Editing a minibinder against a Veillonella L7Ae family protein

The target is a ribosomal L7Ae/L30e/S12e/Gadd45 family protein from Veillonella.

Target sequence: MNEDKILNLLGLAQRAGKVISGDFIVEKAIKRKEPKLVLLAGDCAANNEKKYTQLAETHQIPFHSIANKEALGTAIGKEVRVVVAVLDDGFAKAILKEIDR

Starting binder sequence: SDEERLKRYKKEFKKLYDYKIRSKEIAIILKYFKKLLKQAEKLIKSGKGMSEDLKEEAHFLRFDIKDVIEALRAKLAAQ

Backbone model:
């Protein structure tokens, strides 16, 4: 796994308008099965880890825990973020390829 | 309690966020989000007994509100 490359791809996806973030927004999108990939910060609180693990499993959306809250926020030009979702299949596949290395 | 306040603020956020804003209502709805932001920030400052989970949830709410405020300010400026 190359976290720097994953975070760079996430930044590109955000600039292309293909990323959403935030607790309410991502949860709503997962329930609609809109995300192609959900990324969770590796240092998130236990309740948030449980919430998003269950949501992603229930709605059959690929998800991975990566980096940390500060790194995720910085990658998309925002403050601290615990969860981000990639809406585009192409960006999601590119990121998943780097996660699987 | 702090947990009850946080639940109430999250419900208010969901109501405001789900409201279908007409262009003439942007300034009014922005004022409601700004009021909610102040409530969330006050809760964070005064909630010294909150668990780490509750603190993270409160900060999540603060970030969500700030993002909506930024988006609404941009829409208002474009009018």
């Amino acid at each position: 796994m190359n976290e720097d490359k994953i975070l760079n791809l996430l930044g590109l996806a955000q600039r292309a308008g293909k990323v959403i973030s935030g607790d309410f927004i991502v949860e709503k999108a997962i329930k609609r099965k809109e995300p192609k990939l959900v990324l969770l910060a590796g240092d998130c609180a236990a309740n948030n880890e449980k919430k998003y693990t269950q949501l992603a499993e229930t709605h059959q959306i690929p998800f991975h825990s990566i980096a940390n809250k500060e790194a995720l926020g910085t990658a998309i030009g925002k403050e601290v973020r615990v969860v981000v979702a990639v809406l585009d299949d192409g960006f999601a596949k590119a990121i998943l390829k780097e996660i699987d290395r | 309690s702090d947990e009850e306040r946080l639940k109430r603020y999250k419900k208010e956020f969901k109501k405001l966020y789900d409201y279908k804003i007409r262009s003439k209502e942007i300034a009014i709805i922005l004022k409601y989000f700004k009021k909610l932001l102040k409530q969330a920030e006050k809760l964070i400052k005064s909630g010294k007994g909150m668990s780490e989970d509750l603190k993270e949830e409160a900060h999540f709410l603060r970030f969500d509100i700030k993002d909506v405020i930024e988006a609404l300010r941009a829409k208002l400026a474009a009018q």

All structures here are computed rather than measured, and every statement about binding is a prediction drawn from the modeled interface.

F60N, in the binder's third helix, greatly improves predicted binding. The starting design has no reliable placement on the target, whereas this variant docks with N60 against target D23. A small polar amide plausibly suits that acidic neighbor better than a phenyl ring does. The variant becomes the parent sequence.

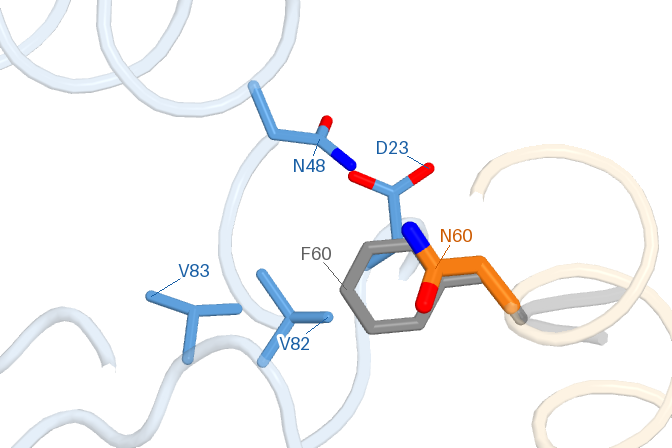
F60N near target D23, N48, V82 and V83, with the old side chain in gray, the new one in orange and target residues in blue. Throughout, dashed lines are the polar contacts of just the one model drawn; some don't hold up in repeat predictions, and the text doesn't count them.

E56W is predicted to impair binding severely and is dropped. In the parent sequence, E56 on helix 3 lies against target C44, A45 and V82, hydrogen bonds to the A45 backbone and to N48, and forms a salt bridge with K69. A bulky, neutral indole cannot reproduce that network, which may be why the variant has no dependable pose.

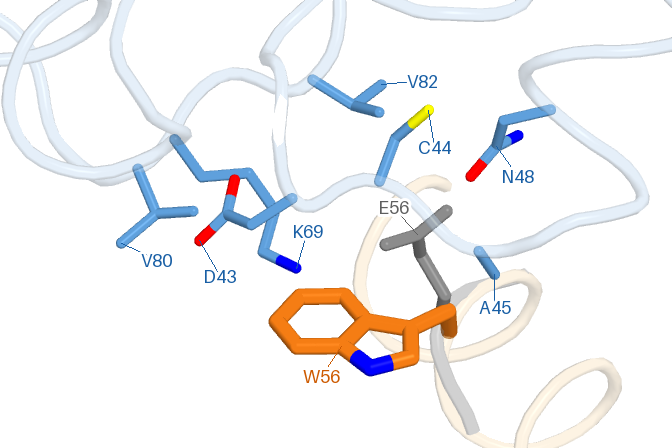
E56W beside target C44, A45, N48, K69 and V82.

With K10R, in helix 1, predicted binding is improved. The lysine has no persistent partner, but arginine forms a salt bridge with target D23, probably helped by its broad guanidinium group. This appears to outweigh two other shifts: binder E57 comes close to the like charge of D23, and binder D64 loses a hydrogen bond to the D23 backbone. The edit is kept.

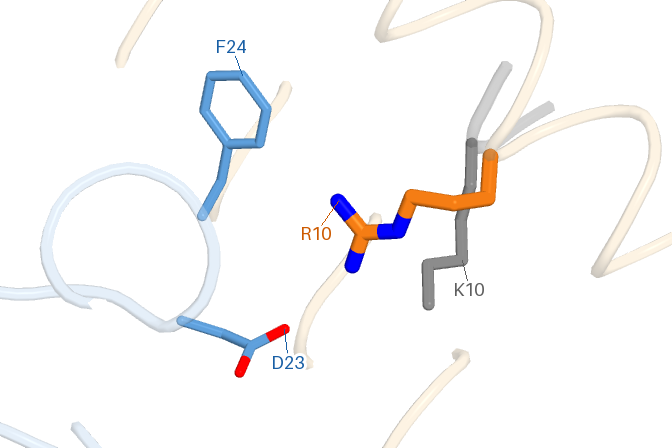
K10R with target D23 and F24.

F13Y/D64Q sharply reduces predicted binding, and neither edit is retained. Binder F13 on helix 1 and D64 on helix 3 both rest against target F24, and D64 also hydrogen bonds to its backbone while sitting near D23. The variant cannot be placed with confidence, and this pairing cannot separate the added hydroxyl from the longer, uncharged amide.

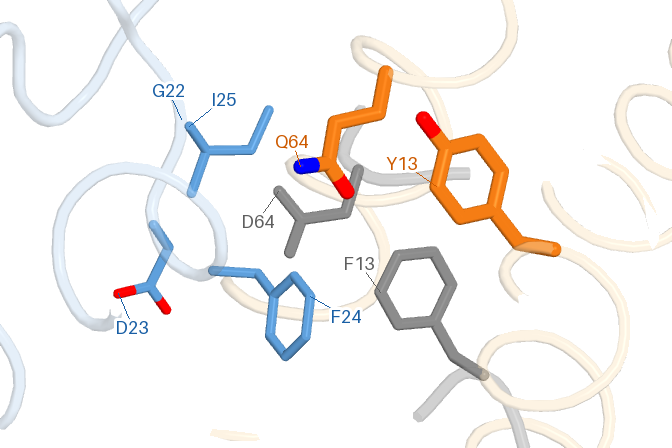
F13Y/D64Q around target G22, D23, F24 and I25.

E56L also causes a large drop in predicted binding, again without a trustworthy pose. Leucine could offer a nonpolar surface to target C44 and V82, but its side chain can neither hydrogen bond nor pair with K69. Since both leucine and tryptophan fare so poorly, the loss of the carboxylate is a likelier explanation than bulk alone. E56 stays.

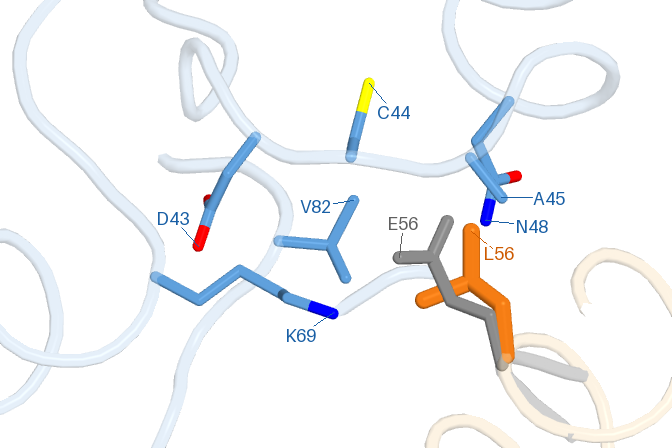
E56L laid onto the parent sequence's pose, near target C44, A45, N48, K69 and V82.

D53N leaves predicted binding essentially unchanged. On helix 3, D53 hydrogen bonds to the backbone of target A46 and N47 and leans on N47. Asparagine preserves all this and adds a hydrogen bond to the N47 side chain, while binder Y17 gains contact with target I25. The charge seems dispensable here, but with no clear gain the parent sequence stands.

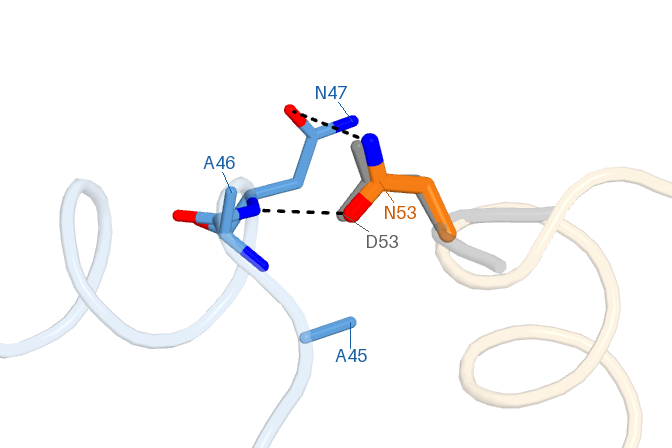
D53N beside target A45, A46 and N47.

K20A/E57D is predicted to improve binding, and both edits are carried forward. Position 20, in helix 1, has no regular target contact with either residue. On helix 3, the shorter D57 trades the glutamate's proximity to target D23 for a hydrogen bond to N48, while binder K14 loses touch with target F24. Replacing a repulsion with a hydrogen bond is an attractive explanation, though neither edit is tested alone.

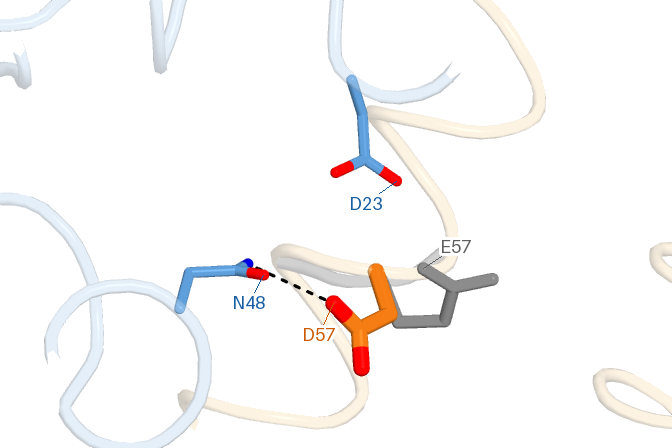
E57D with target D23 and N48.

On its own, D64Q strongly reduces predicted binding and is set aside. The contacts do not explain this well. Glutamine removes the like-charge pairing with target D23, lies along G22, D23 and F24, and hydrogen bonds to the backbone of D23, F24 and I25. Binder K14 and Y17 also gain contact with target F24 and I25, respectively. Against that, binder N60 leaves D23 and R10 approaches the positive charge of target K51. The longer side chain may disturb its neighbors, and the edit could account for the F13Y/D64Q result without any harm from tyrosine.

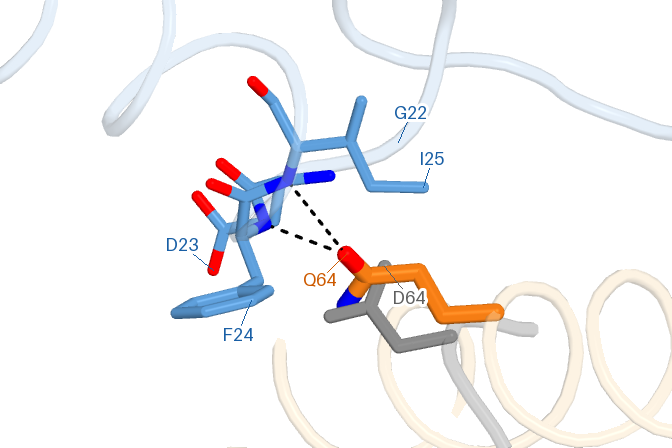
D64Q along target G22, D23, F24 and I25.

The reversion N60F is predicted to impair binding heavily, so N60 remains. Where asparagine touches only target D23, the ring reaches G22, D23, N48, V82 and V83. Binder D64 shifts its packing from target F24 to G22, K14 regains F24, and R10 nears target K51. Despite its wider contact, the ring probably crowds a partly polar site, consistent with the benefit of removing it from the starting design.

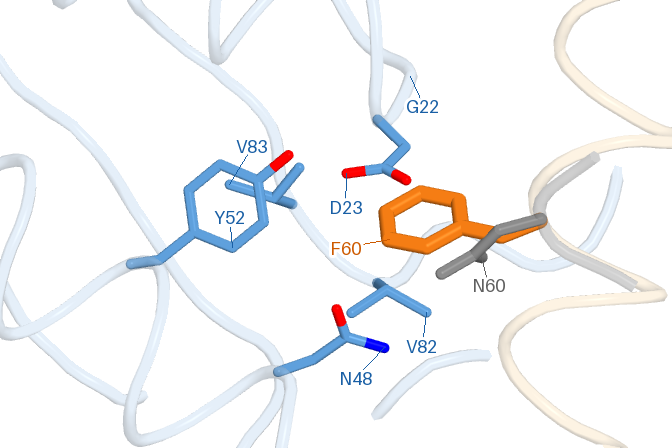
N60F among target G22, D23, N48, V82 and V83.

For E52Y/D57Y, both on helix 3, predicted binding is about the same. E52 only grazes target A45, whereas tyrosine rests on it and hydrogen bonds to K69 and the D43 backbone. Binder D53 also gains contact with A45. Y57, however, gives up the hydrogen bond to target N48 and finds no lasting partner. Gain and loss may cancel, or neither may matter much, and the pair is not adopted.

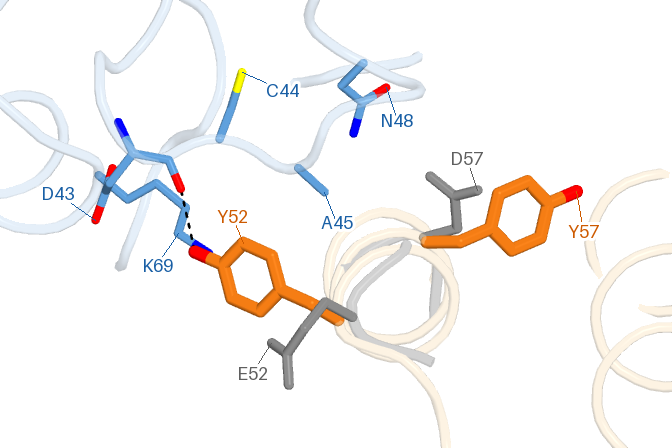
E52Y/D57Y near target D43, A45, N48 and K69.

D67T, further along helix 3, reduces predicted binding by a wide margin. Aspartate forms a salt bridge with target R81, which the neutral threonine hardly reaches. Binder R62 picks up a salt bridge with target E79 and F63 settles against R81, but these apparently cannot replace the original ion pair. D67 is retained.

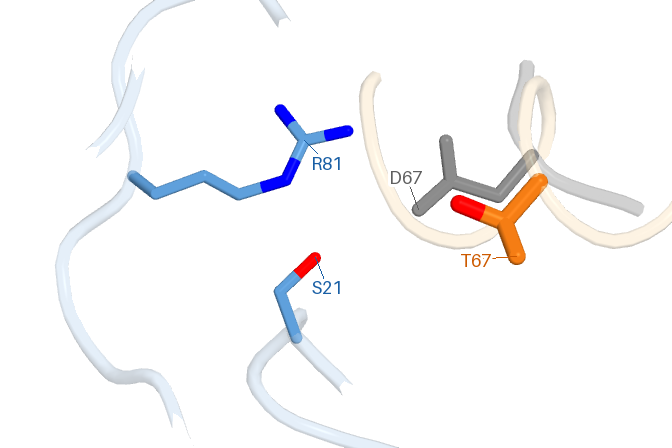
D67T with target S21 and R81.

D53N/F63I makes no appreciable difference to predicted binding and is not kept. N53 holds on to target N47 and its backbone but loses the hydrogen bond to A46. On helix 3, F63 lies against target E79 and V80, while the smaller isoleucine only brushes these and R81. New links from binder D57 to target N47 and from binder R62 to target E79 may compensate.

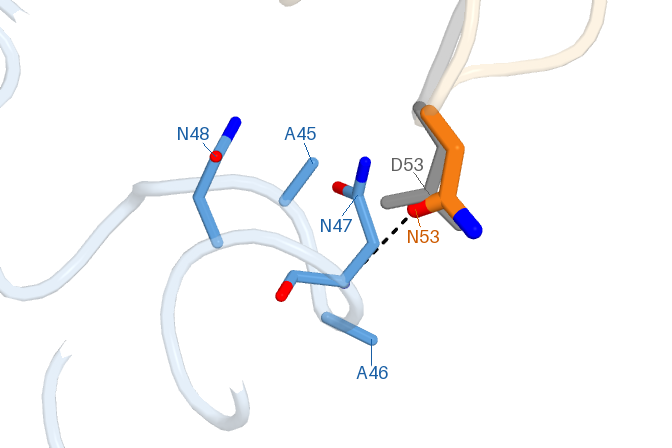
D53N, from the D53N/F63I variant, beside target A45, A46, N47 and N48.

When D53N is made alone in the current parent sequence, predicted binding is again unchanged. The hydrogen bond to the target A46 backbone goes, the N47 contacts stay, and binder D57 adds a hydrogen bond to N47. This polar patch seems to accept either an acid or an amide at position 53, and the aspartate is left in place.

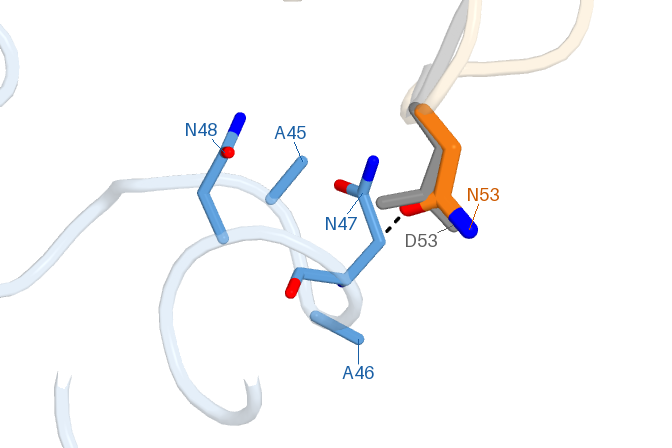
D53N with target A45, A46, N47 and N48.

Y17F/K66N has little effect on predicted binding and is not taken forward. On helix 1, phenylalanine contacts target F24 and K28 just as tyrosine does, suggesting that the ring matters more than the hydroxyl. On helix 3, N66 replaces the lysine's salt bridge to target E79 with a glancing contact. That bridge looks less important than the one made by binder D67, although the edits are not separated.

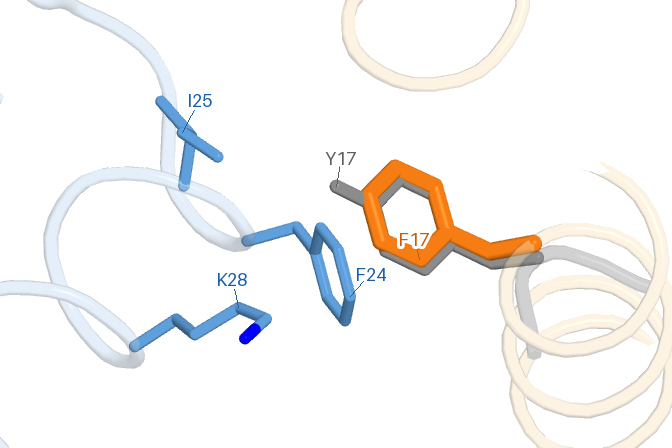
Y17F near target F24, I25 and K28.

Predicted binding holds steady with I21L. Neither side chain at this helix 1 position engages the target consistently, so swapping isomers would be expected to do little. Binder R10 comes near target K51 without evident cost, and I21 stays.

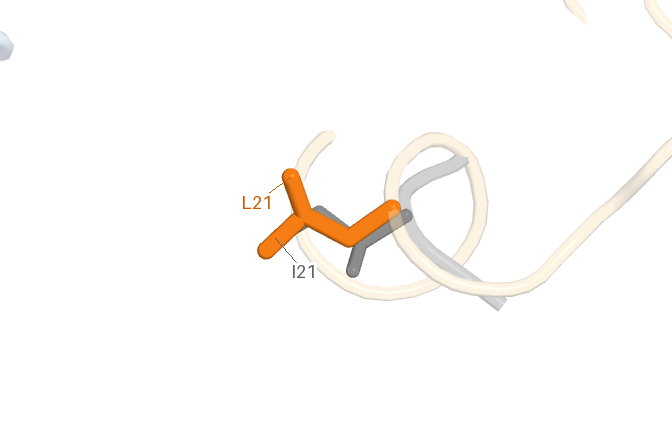
I21L, with no target residue close enough to be drawn.

F63L likewise leaves predicted binding where it was. Leucine keeps contact with target E79 but loses V80, and binder R62 again forms a salt bridge with E79. Together with the isoleucine variant, this suggests that position 63 does not need an aromatic ring. The parent sequence keeps F63.

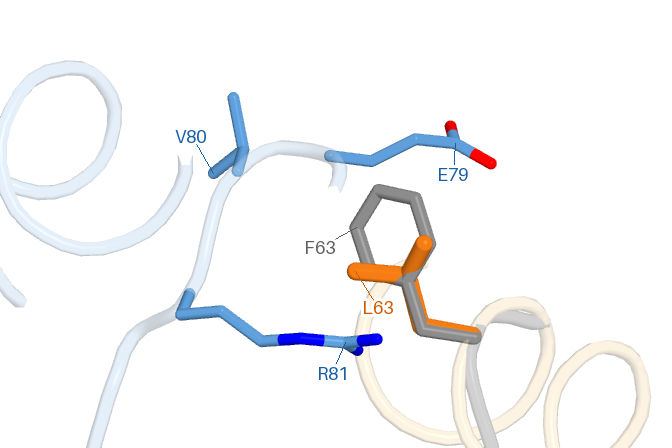
F63L beside target E79, V80 and R81.

With A40V, predicted binding is effectively unchanged. This helix 2 position makes no sustained contact with the target as alanine or valine, so the added bulk presumably has no bearing on the interface. The edit is not kept.

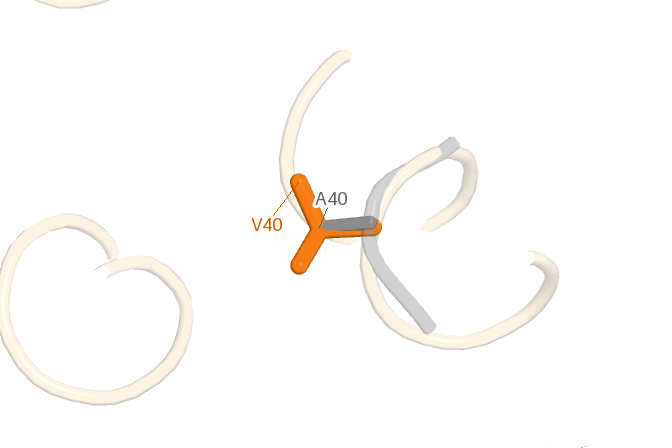
A40V, with no target residue near enough to be shown.

The best design overall carries K10R/K20A/E57D/F60N. It has a confidently modeled interface, and its predicted binding is greatly improved over the start.

Final binder sequence: SDEERLKRYRKEFKKLYDYAIRSKEIAIILKYFKKLLKQAEKLIKSGKGMSEDLKEDAHNLRFDIKDVIEALRAKLAAQ

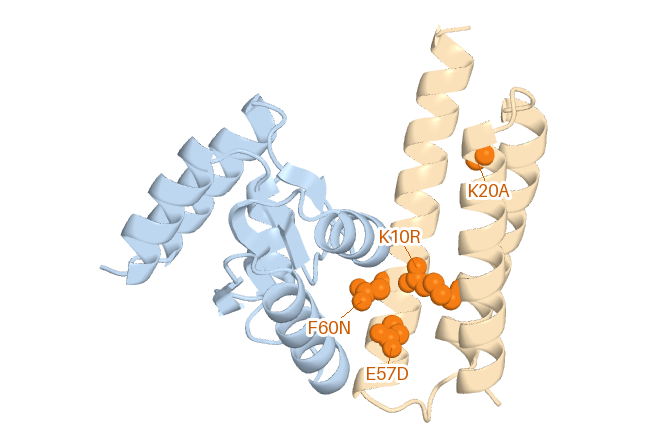
The final complex, with the target in pale blue, the binder in pale orange and side chains that differ from the start as orange spheres.

The predictions favor a largely polar helix 3 with three well-placed acids: E56 at target A45, N48 and K69, D64 at the target F24 backbone, and D67 against target R81. Beside target D23, they favor a small polar asparagine at binder position 60 and an arginine at position 10. Aspartate at 57, bonded to target N48, is supported less firmly because it arrives with K20A. Binder F13 and Y17 supply aromatic contact with target F24, while position 53 accepts aspartate or asparagine and position 63 tolerates smaller hydrophobic residues.

The changes to avoid, by these predictions, are hydrophobic residues at 56, phenylalanine at 60, glutamine at 64 and loss of the acid at 67. Extra contacts alone are a poor guide on this surface, since both F60 and Q64 touch more of the target while greatly reducing predicted binding.